# An antibody Fv against the conjugal transfer protein TrbA

A lysine in a short loop between two helices marked the centre of the site on TrbA, a conjugal transfer protein from Megamonas. In the starting model, an antibody Fv surrounded this lysine with aromatic and acidic side chains and extended onto both helices. All structures and binding effects described here were predicted by computation, and none was measured.

Target sequence, possibly a single domain of the protein: MTIKYNICEKRHEKKMTQKQLAMRAGISTAMVSFIENDKRQPTFLVIASIAKALNVKLDELVEIKDNYHYFRQ

Starting Fv: VH: EVQLQQSGAELVRAGSSVKMSCKASGYTLNDRYMNWVKQRPGQGLEWIGYIYPSFGLIKYNEKFKGKTTLTVDKSSSTAYMQLRSLTSEDSAVYFCARDQEDDLGYFADYWGQGTTLTVSS VL: DISMTQGTSSLSARLGDRVTISCRASQDIDGYLNWYQQKPDGTVSLLIYYASKRGSGVPSRFSGSGSGTDYSLTISTLEQEDIATYFCQQNLPAPETFGGGTKLEIK

Folding the sequences together gives this model.
Amino acid sequence: MTIKYNICEKRHEKKMTQKQLAMRAGISTAMVSFIENDKRQPTFLVIASIAKALNVKLDELVEIKDNYHYFRQ
Amino acid sequence: EVQLQQSGAELVRAGSSVKMSCKASGYTLNDRYMNWVKQRPGQGLEWIGYIYPSFGLIKYNEKFKGKTTLTVDKSSSTAYMQLRSLTSEDSAVYFCARDQEDDLGYFADYWGQGTTLTVSS
Amino acid sequence: DISMTQGTSSLSARLGDRVTISCRASQDIDGYLNWYQQKPDGTVSLLIYYASKRGSGVPSRFSGSGSGTDYSLTISTLEQEDIATYFCQQNLPAPETFGGGTKLEIK
């Protein structure tokens, strides 16, 4: 099971810069970039802060990939 | 080198539709906003809307909602704008302009040469 | 919608002059202000983004400043090729809006 975060898409949906998102979420701009490029997994507090900063529900940011389906195919 | 090549001038009748193109080269069209901007003779610039192809994002200026349709053909790297129910108020030069992004802002760093539309009665 | 006002529609200056073009937003736009140049042949190009950052290949004689609602573009030493119309733009939030333009002419 893997978790993918759709932060880049939601940020562009709001036409928000990485700096704006970082400032509103209380994290560094570098952290936003690392998460968007899959270089760092956010803590729950970080992802919740990002969801609040984007004014979206947490379930709109999270995509759960179930590896069981890939093995069956 | 980035280039935006727009289709040629159009002379069309009032009440008809027109579809103009903006062919992008030197970059990947899909991962940037493409803006469309109107300029009537002797007038300033008016933002029509943008499209971000890979995320399927389209936003229109409310003034152009219903008048305008923005699309992209990814295989030909070409953005399109269709204007319908043409009137003399639609006579203008229309630009495409791609946005670039850094961490601080969005900005239209490359513009097409413009397409002149003339609407006749 | 945010309206953008350029204080003058036309400005005359001599070669070598320092020229300043103003732009005011109807509300605080937090520095999301760009400047574009339109040459007489209709060609549009970027000069300044995020109020003060110079676009790629833009000569250093162009600079931008301002914050909140009040912004300006400065040409430190006017050159013949700077004959153009200059537009400010706010682009966050939508709808994106342009100033009415300032046409710059040589005396």

Binder residues are labelled VH or VL and numbered sequentially along each chain, without an antibody numbering scheme. Residues with no chain label belong to the target, whose central lysine is Lys15.

## The surroundings of Lys15 and His12

Round 1 changed VH tyrosine 50 to tryptophan and VL alanine 94 to phenylalanine, and the pair was predicted to be beneficial. In CDR-H2, VH Tyr50 had rested against Lys15, whereas the tryptophan reached both Lys15 and Glu13. Its larger ring plausibly covered more of the aliphatic stems of these charged residues. VL position 94, in CDR-L3, made no lasting target contact before or after, but its contribution could not be separated from that of the tryptophan. Both substitutions were carried forward.

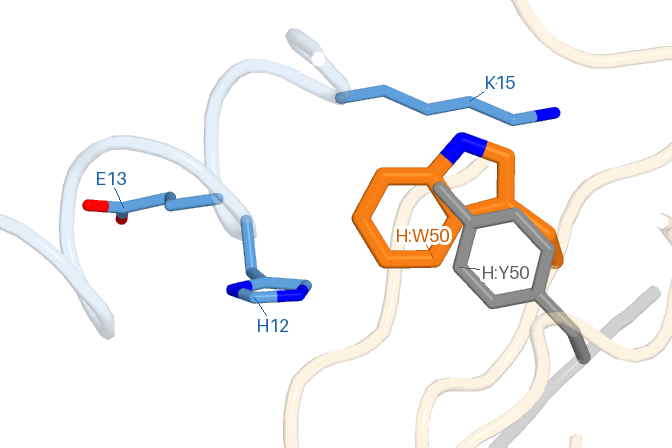
VH tyrosine 50 to tryptophan, with the old side chain in gray, the new one in orange, and target His12, Glu13 and Lys15 in blue. Only one of the repeated predictions is pictured each time, with dashes for its possible hydrogen bonds; the text goes by what most predictions agree on, which may be fewer bonds.

In round 2, VH phenylalanine 55 to lysine and VH leucine 104 to tyrosine together ranked far worse than the best design so far. VH Phe55 had lain across Cys8, Glu9 and His12 on the helix preceding the loop, while VH Leu104 had only grazed Lys19 and Gln20. The variant could not be placed reliably on the target. Losing a flat, nonpolar cover for the helix was a plausible cause, although the tyrosine may also have contributed. Neither substitution was kept.

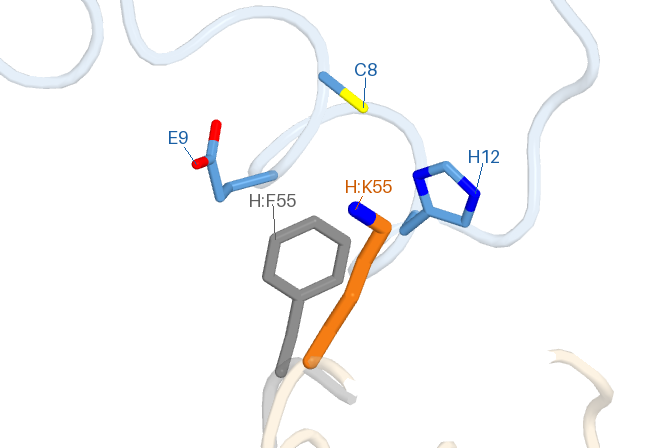
VH phenylalanine 55 to lysine, near target Cys8, Glu9 and His12.

## CDR-H3 and its neighbours

Predicted affinity increased in round 3, when VH aspartate 103 was changed to glutamate. Both residues made a backbone hydrogen bond to Thr17, lay against Lys19 and formed a salt bridge with it. The contacts therefore did not explain the gain, though the extra methylene may have let the carboxylate meet the lysine with less strain. This variant became the best design so far.

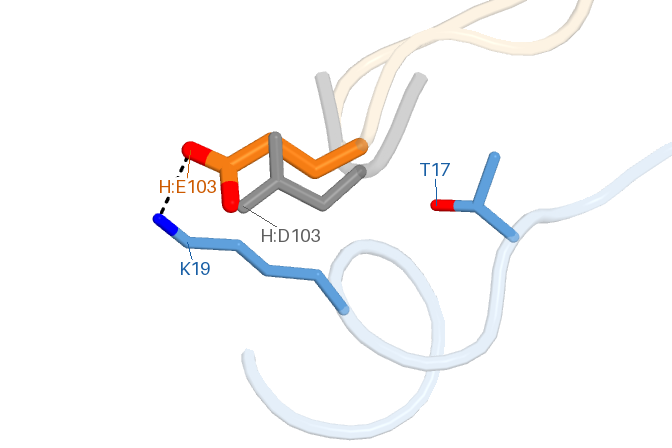
VH aspartate 103 to glutamate, beside target Thr17 and Lys19.

VH alanine 108 to methionine, in round 4, was predicted to be neutral. Neither side chain made sustained contact with the target, consistent with a CDR-H3 position outside the binding surface. The alanine was retained.

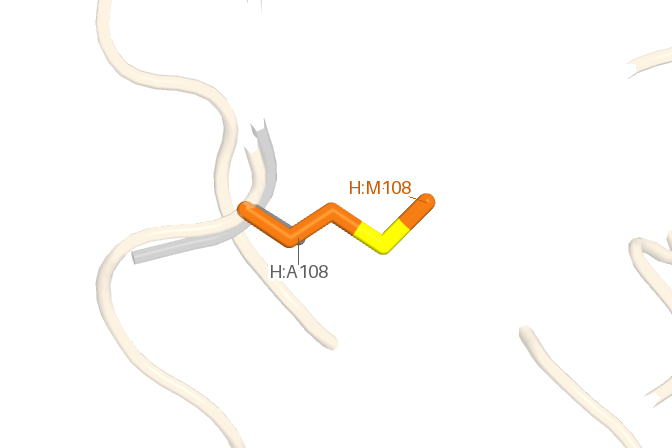
VH alanine 108 to methionine, with no target residue close enough to be drawn.

## The faces against His12 and the central loop

Round 5 combined VH tyrosine 33 to aspartate with VH leucine 57 to tyrosine, and predicted affinity decreased sharply. VH Tyr33, in CDR-H1, had hydrogen-bonded to the backbone of His12 and contacted the side of both His12 and Lys15. VH Leu57, in CDR-H2, had nestled against Glu9, His12 and Glu13. No dependable model of the new complex emerged. An aspartate would probably be too short to replace the tyrosine, and a ring might fit poorly in the leucine's place, but the effects were not separable. The pair was dropped.

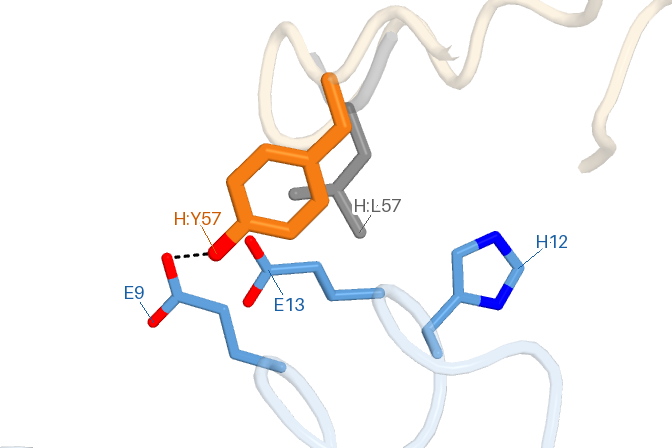
VH leucine 57 to tyrosine, near target Glu9, His12 and Glu13.

In round 6, VH tyrosine 106 to aspartate was predicted to be strongly deleterious. This CDR-H3 ring had stretched along Lys15, Met16 and Thr17, and without it the binding orientation became uncertain. Although an acid near Lys15 might seem complementary, the result suggested that this position needed a broad surface against the loop more than a charge. The tyrosine stayed.

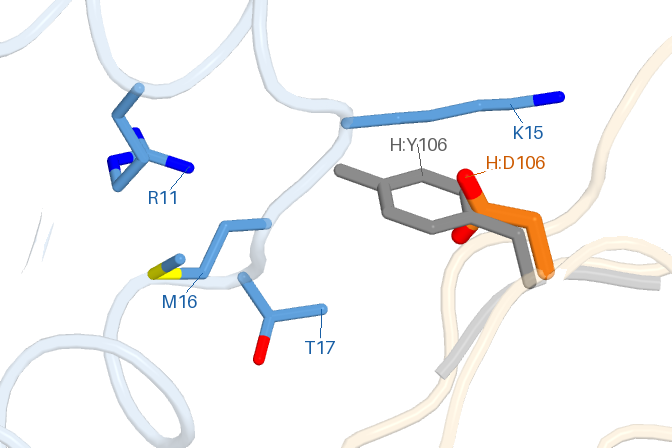
VH tyrosine 106 to aspartate, with target Arg11, Lys15, Met16 and Thr17.

Round 7 changed VH leucine 57 to methionine, which ranked far worse and was discarded. The methionine touched Glu9, His12 and Glu13 just as the leucine had, so the contacts offered no explanation. A compact, branched side chain may have fitted this patch better than a flexible, linear one.

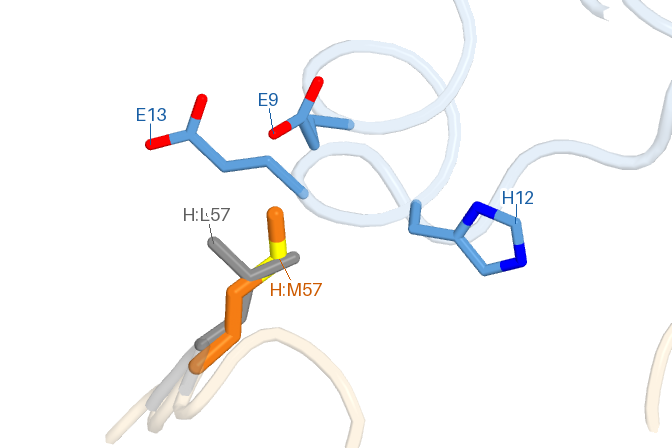
VH leucine 57 to methionine, against target Glu9, His12 and Glu13.

The round 8 variant, with VH tyrosine 33 to valine and VH aspartate 99 to asparagine, was expected to be a much weaker binder. The valine only brushed His12, giving up the tyrosine's hydrogen bond and its contact with Lys15. The uncharged asparagine, in CDR-H3, lost the salt bridge to Lys15 and found no stable partner.

The interface also shifted elsewhere. VH Trp50 lost Glu13, VH Tyr52 lost its hydrogen bond to His12, and VH Phe55 no longer lay against that histidine. VH Glu101 gained a salt bridge with Arg11 and a hydrogen bond to His12, and VH Glu103 gained a main-chain hydrogen bond with Lys19. These gains apparently did not offset the looser hold on His12 and Lys15. The loss could not be assigned to either substitution alone, and neither was kept.

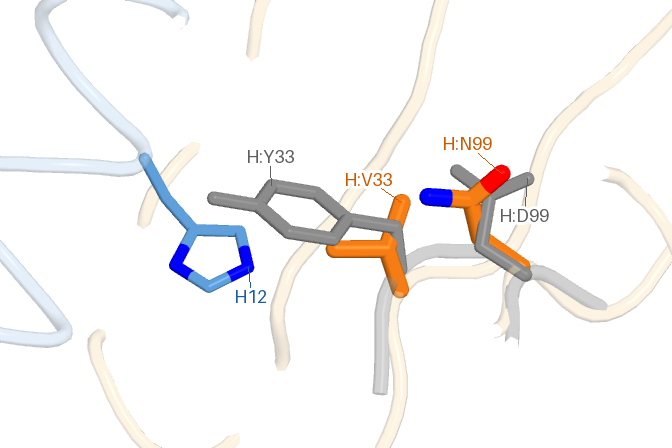
VH tyrosine 33 to valine and VH aspartate 99 to asparagine near target His12, with the old binder laid onto the new pose.

## CDR-H2 and CDR-H3 on the flanking helices

Round 9 paired VH lysine 59 to asparagine with VH glutamate 103 to tyrosine, and the design ranked worse. A marginal contact between VH Lys59 and Glu13 disappeared. VH Tyr103 still leaned on Lys19 but lacked both the salt bridge and the backbone hydrogen bond to Thr17. This was consistent with a preference for an acid opposite Lys19, although the CDR-H2 change may have shared the cost. The best design so far was unchanged.

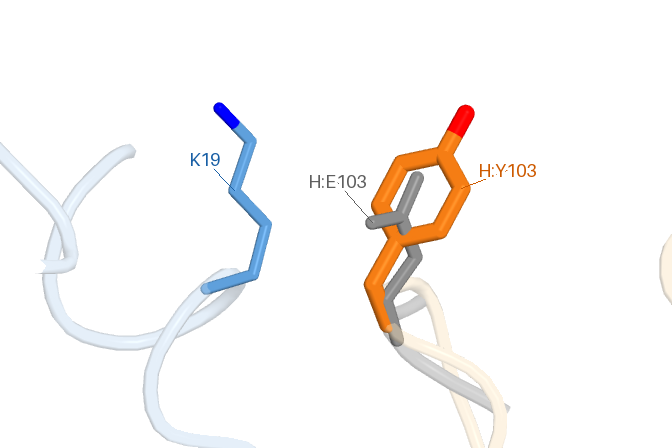
VH glutamate 103 to tyrosine, beside target Lys19.

In round 10, VH tyrosine 52 to histidine together with VH leucine 104 to proline was predicted to be strongly deleterious. In the best design so far, VH Tyr52 lay against His12 and hydrogen-bonded to it, while VH Leu104 contacted Lys19 and made a backbone hydrogen bond to Gln20. The variant's position on the target was poorly defined. Histidine has a shorter reach than tyrosine, and proline restricts the backbone and lacks an amide hydrogen, so either could have been responsible. Both were set aside.

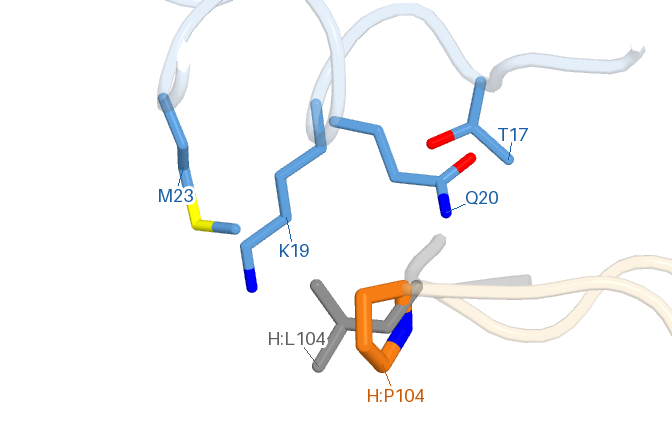
VH leucine 104 to proline, with target Thr17, Lys19, Gln20 and Met23.

Predicted affinity decreased in round 11 with VH glycine 105 to tryptophan. Like the glycine, the tryptophan made only glancing contact with Thr17 and Gln20. The contacts left the loss unexplained, but so large a ring may have crowded CDR-H3 while adding little interface. It was not adopted.

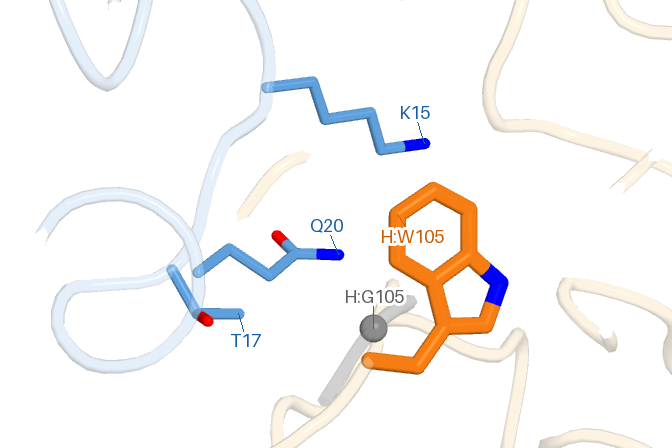
VH glycine 105 to tryptophan, near target Lys15, Thr17 and Gln20.

VH leucine 57 to phenylalanine, in round 12, ranked worse, though by less than methionine had. The ring kept the contacts with Glu9, His12 and Glu13, but nearby VH Trp50 lost its contact with Glu13. Together with the methionine and tyrosine variants, this suggested that shape mattered here beyond hydrophobicity. The leucine remained.

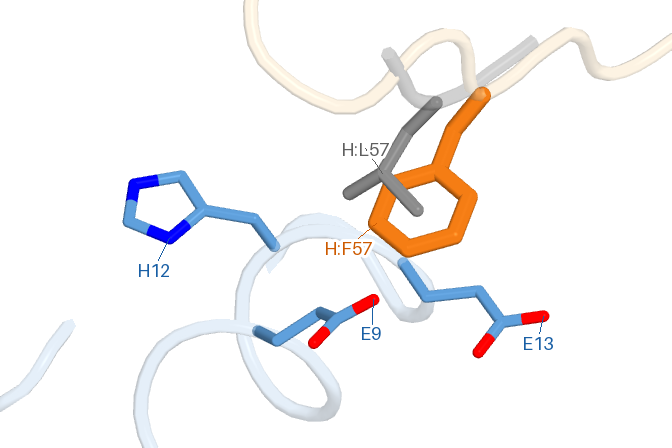
VH leucine 57 to phenylalanine, against target Glu9, His12 and Glu13.

Round 13 combined VH tyrosine 52 to phenylalanine with VH leucine 57 to phenylalanine, giving what was expected to be a far weaker binder. The original residues had both touched His12, with the leucine also reaching Glu9 and Glu13, but the new contacts could not be modelled with confidence. Because VH Phe57 alone had been less damaging, the further loss pointed to removal of the VH Tyr52 hydroxyl, the likely source of its hydrogen bond to His12. The variant was not carried forward.

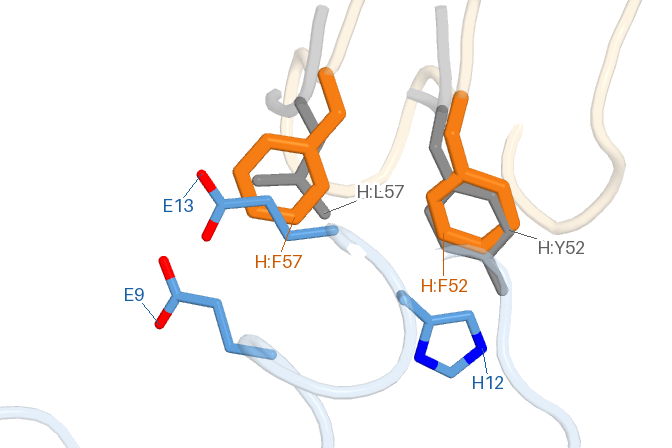
VH leucine 57 to phenylalanine and VH tyrosine 52 to phenylalanine, with target Glu9, His12 and Glu13.

In round 14, VH leucine 104 to aspartate and VH glycine 105 to threonine were jointly predicted to be beneficial. The aspartate replaced a nonpolar contact with Lys19 by a salt bridge and preserved the backbone hydrogen bond to Gln20. The threonine, like the glycine, only skimmed Thr17 and Gln20. Additional negative charge beside Lys19 was the most evident explanation, although neither substitution was tested alone. Both entered the best design so far.

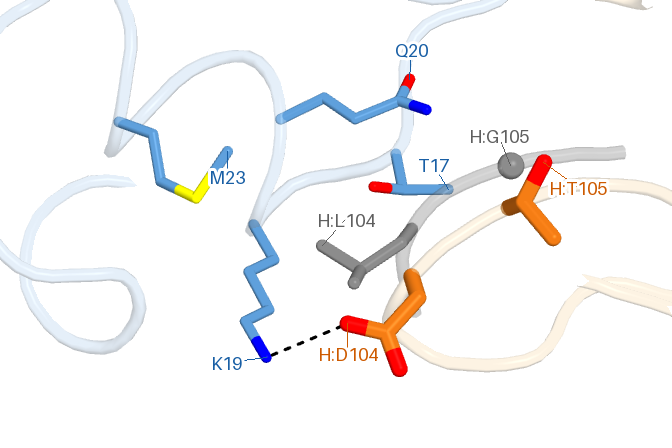
VH leucine 104 to aspartate and VH glycine 105 to threonine, with target Thr17, Lys19, Gln20 and Met23.

Round 15 changed VH tyrosine 52 to tryptophan, which ranked far worse and was not kept. The tyrosine had provided ring contact and a hydrogen bond to His12, whereas the tryptophan variant yielded no trustworthy binding geometry. Histidine, phenylalanine and tryptophan had all appeared in much poorer designs, suggesting that aromatic character was insufficient without a suitably placed hydroxyl.

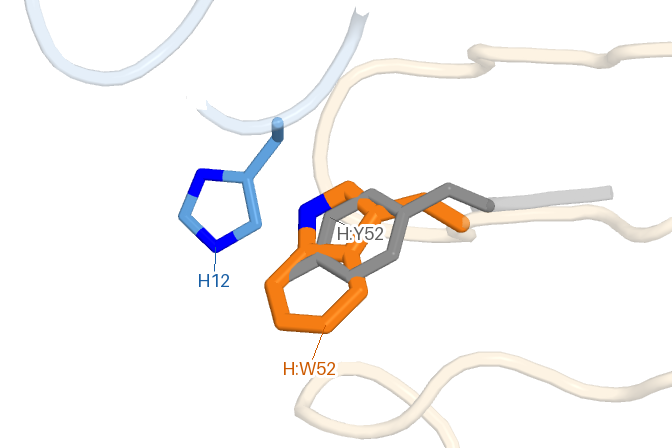
VH tyrosine 52 to tryptophan, beside target His12.

## The resulting interface

The design from round 14 was the best overall and ranked far better than the start, with a modelled interface of moderate confidence. It carried VH Trp50, VH Glu103, VH Asp104, VH Thr105 and VL Phe94.

Final Fv: VH: EVQLQQSGAELVRAGSSVKMSCKASGYTLNDRYMNWVKQRPGQGLEWIGWIYPSFGLIKYNEKFKGKTTLTVDKSSSTAYMQLRSLTSEDSAVYFCARDQEDEDTYFADYWGQGTTLTVSS VL: DISMTQGTSSLSARLGDRVTISCRASQDIDGYLNWYQQKPDGTVSLLIYYASKRGSGVPSRFSGSGSGTDYSLTISTLEQEDIATYFCQQNLPFPETFGGGTKLEIK

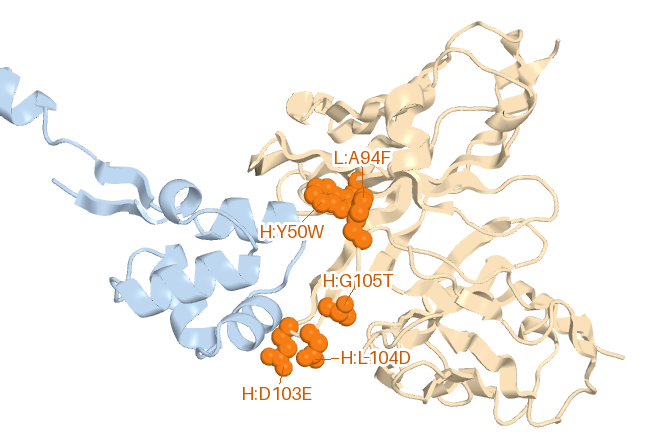
The whole final complex, with the target in pale blue, the binder in pale orange, and side chains that differ from the start as orange spheres.

At the centre of the site, the predictions favored enclosing Lys15 with aromatic rings and acids. VH Tyr33, VH Trp50 and VH Tyr106 supplied the rings, and VH Asp99 and VL Glu96 the salt bridges. On the His12 helix, they favored tyrosines at VH 33 and VH 52 for hydrogen bonding, phenylalanine at VH 55 as a nonpolar cover, and a compact leucine at VH 57. On the opposite helix, they favored glutamate at VH 103 and aspartate at VH 104 facing Lys19, with backbone hydrogen bonds to Thr17 and Gln20. VL Tyr32 also rested against Gln20, though it was never varied.

Substitutions to avoid, according to the predictions, were an acid in place of VH Tyr106, other aromatics at VH 52, methionine or a ring at VH 57, and a bulky tryptophan at VH 105, where threonine was accommodated. Designs that gave up VH Tyr33, VH Phe55, VH Asp99 or the acid at VH 103 also ranked worse, but that evidence came only from paired substitutions.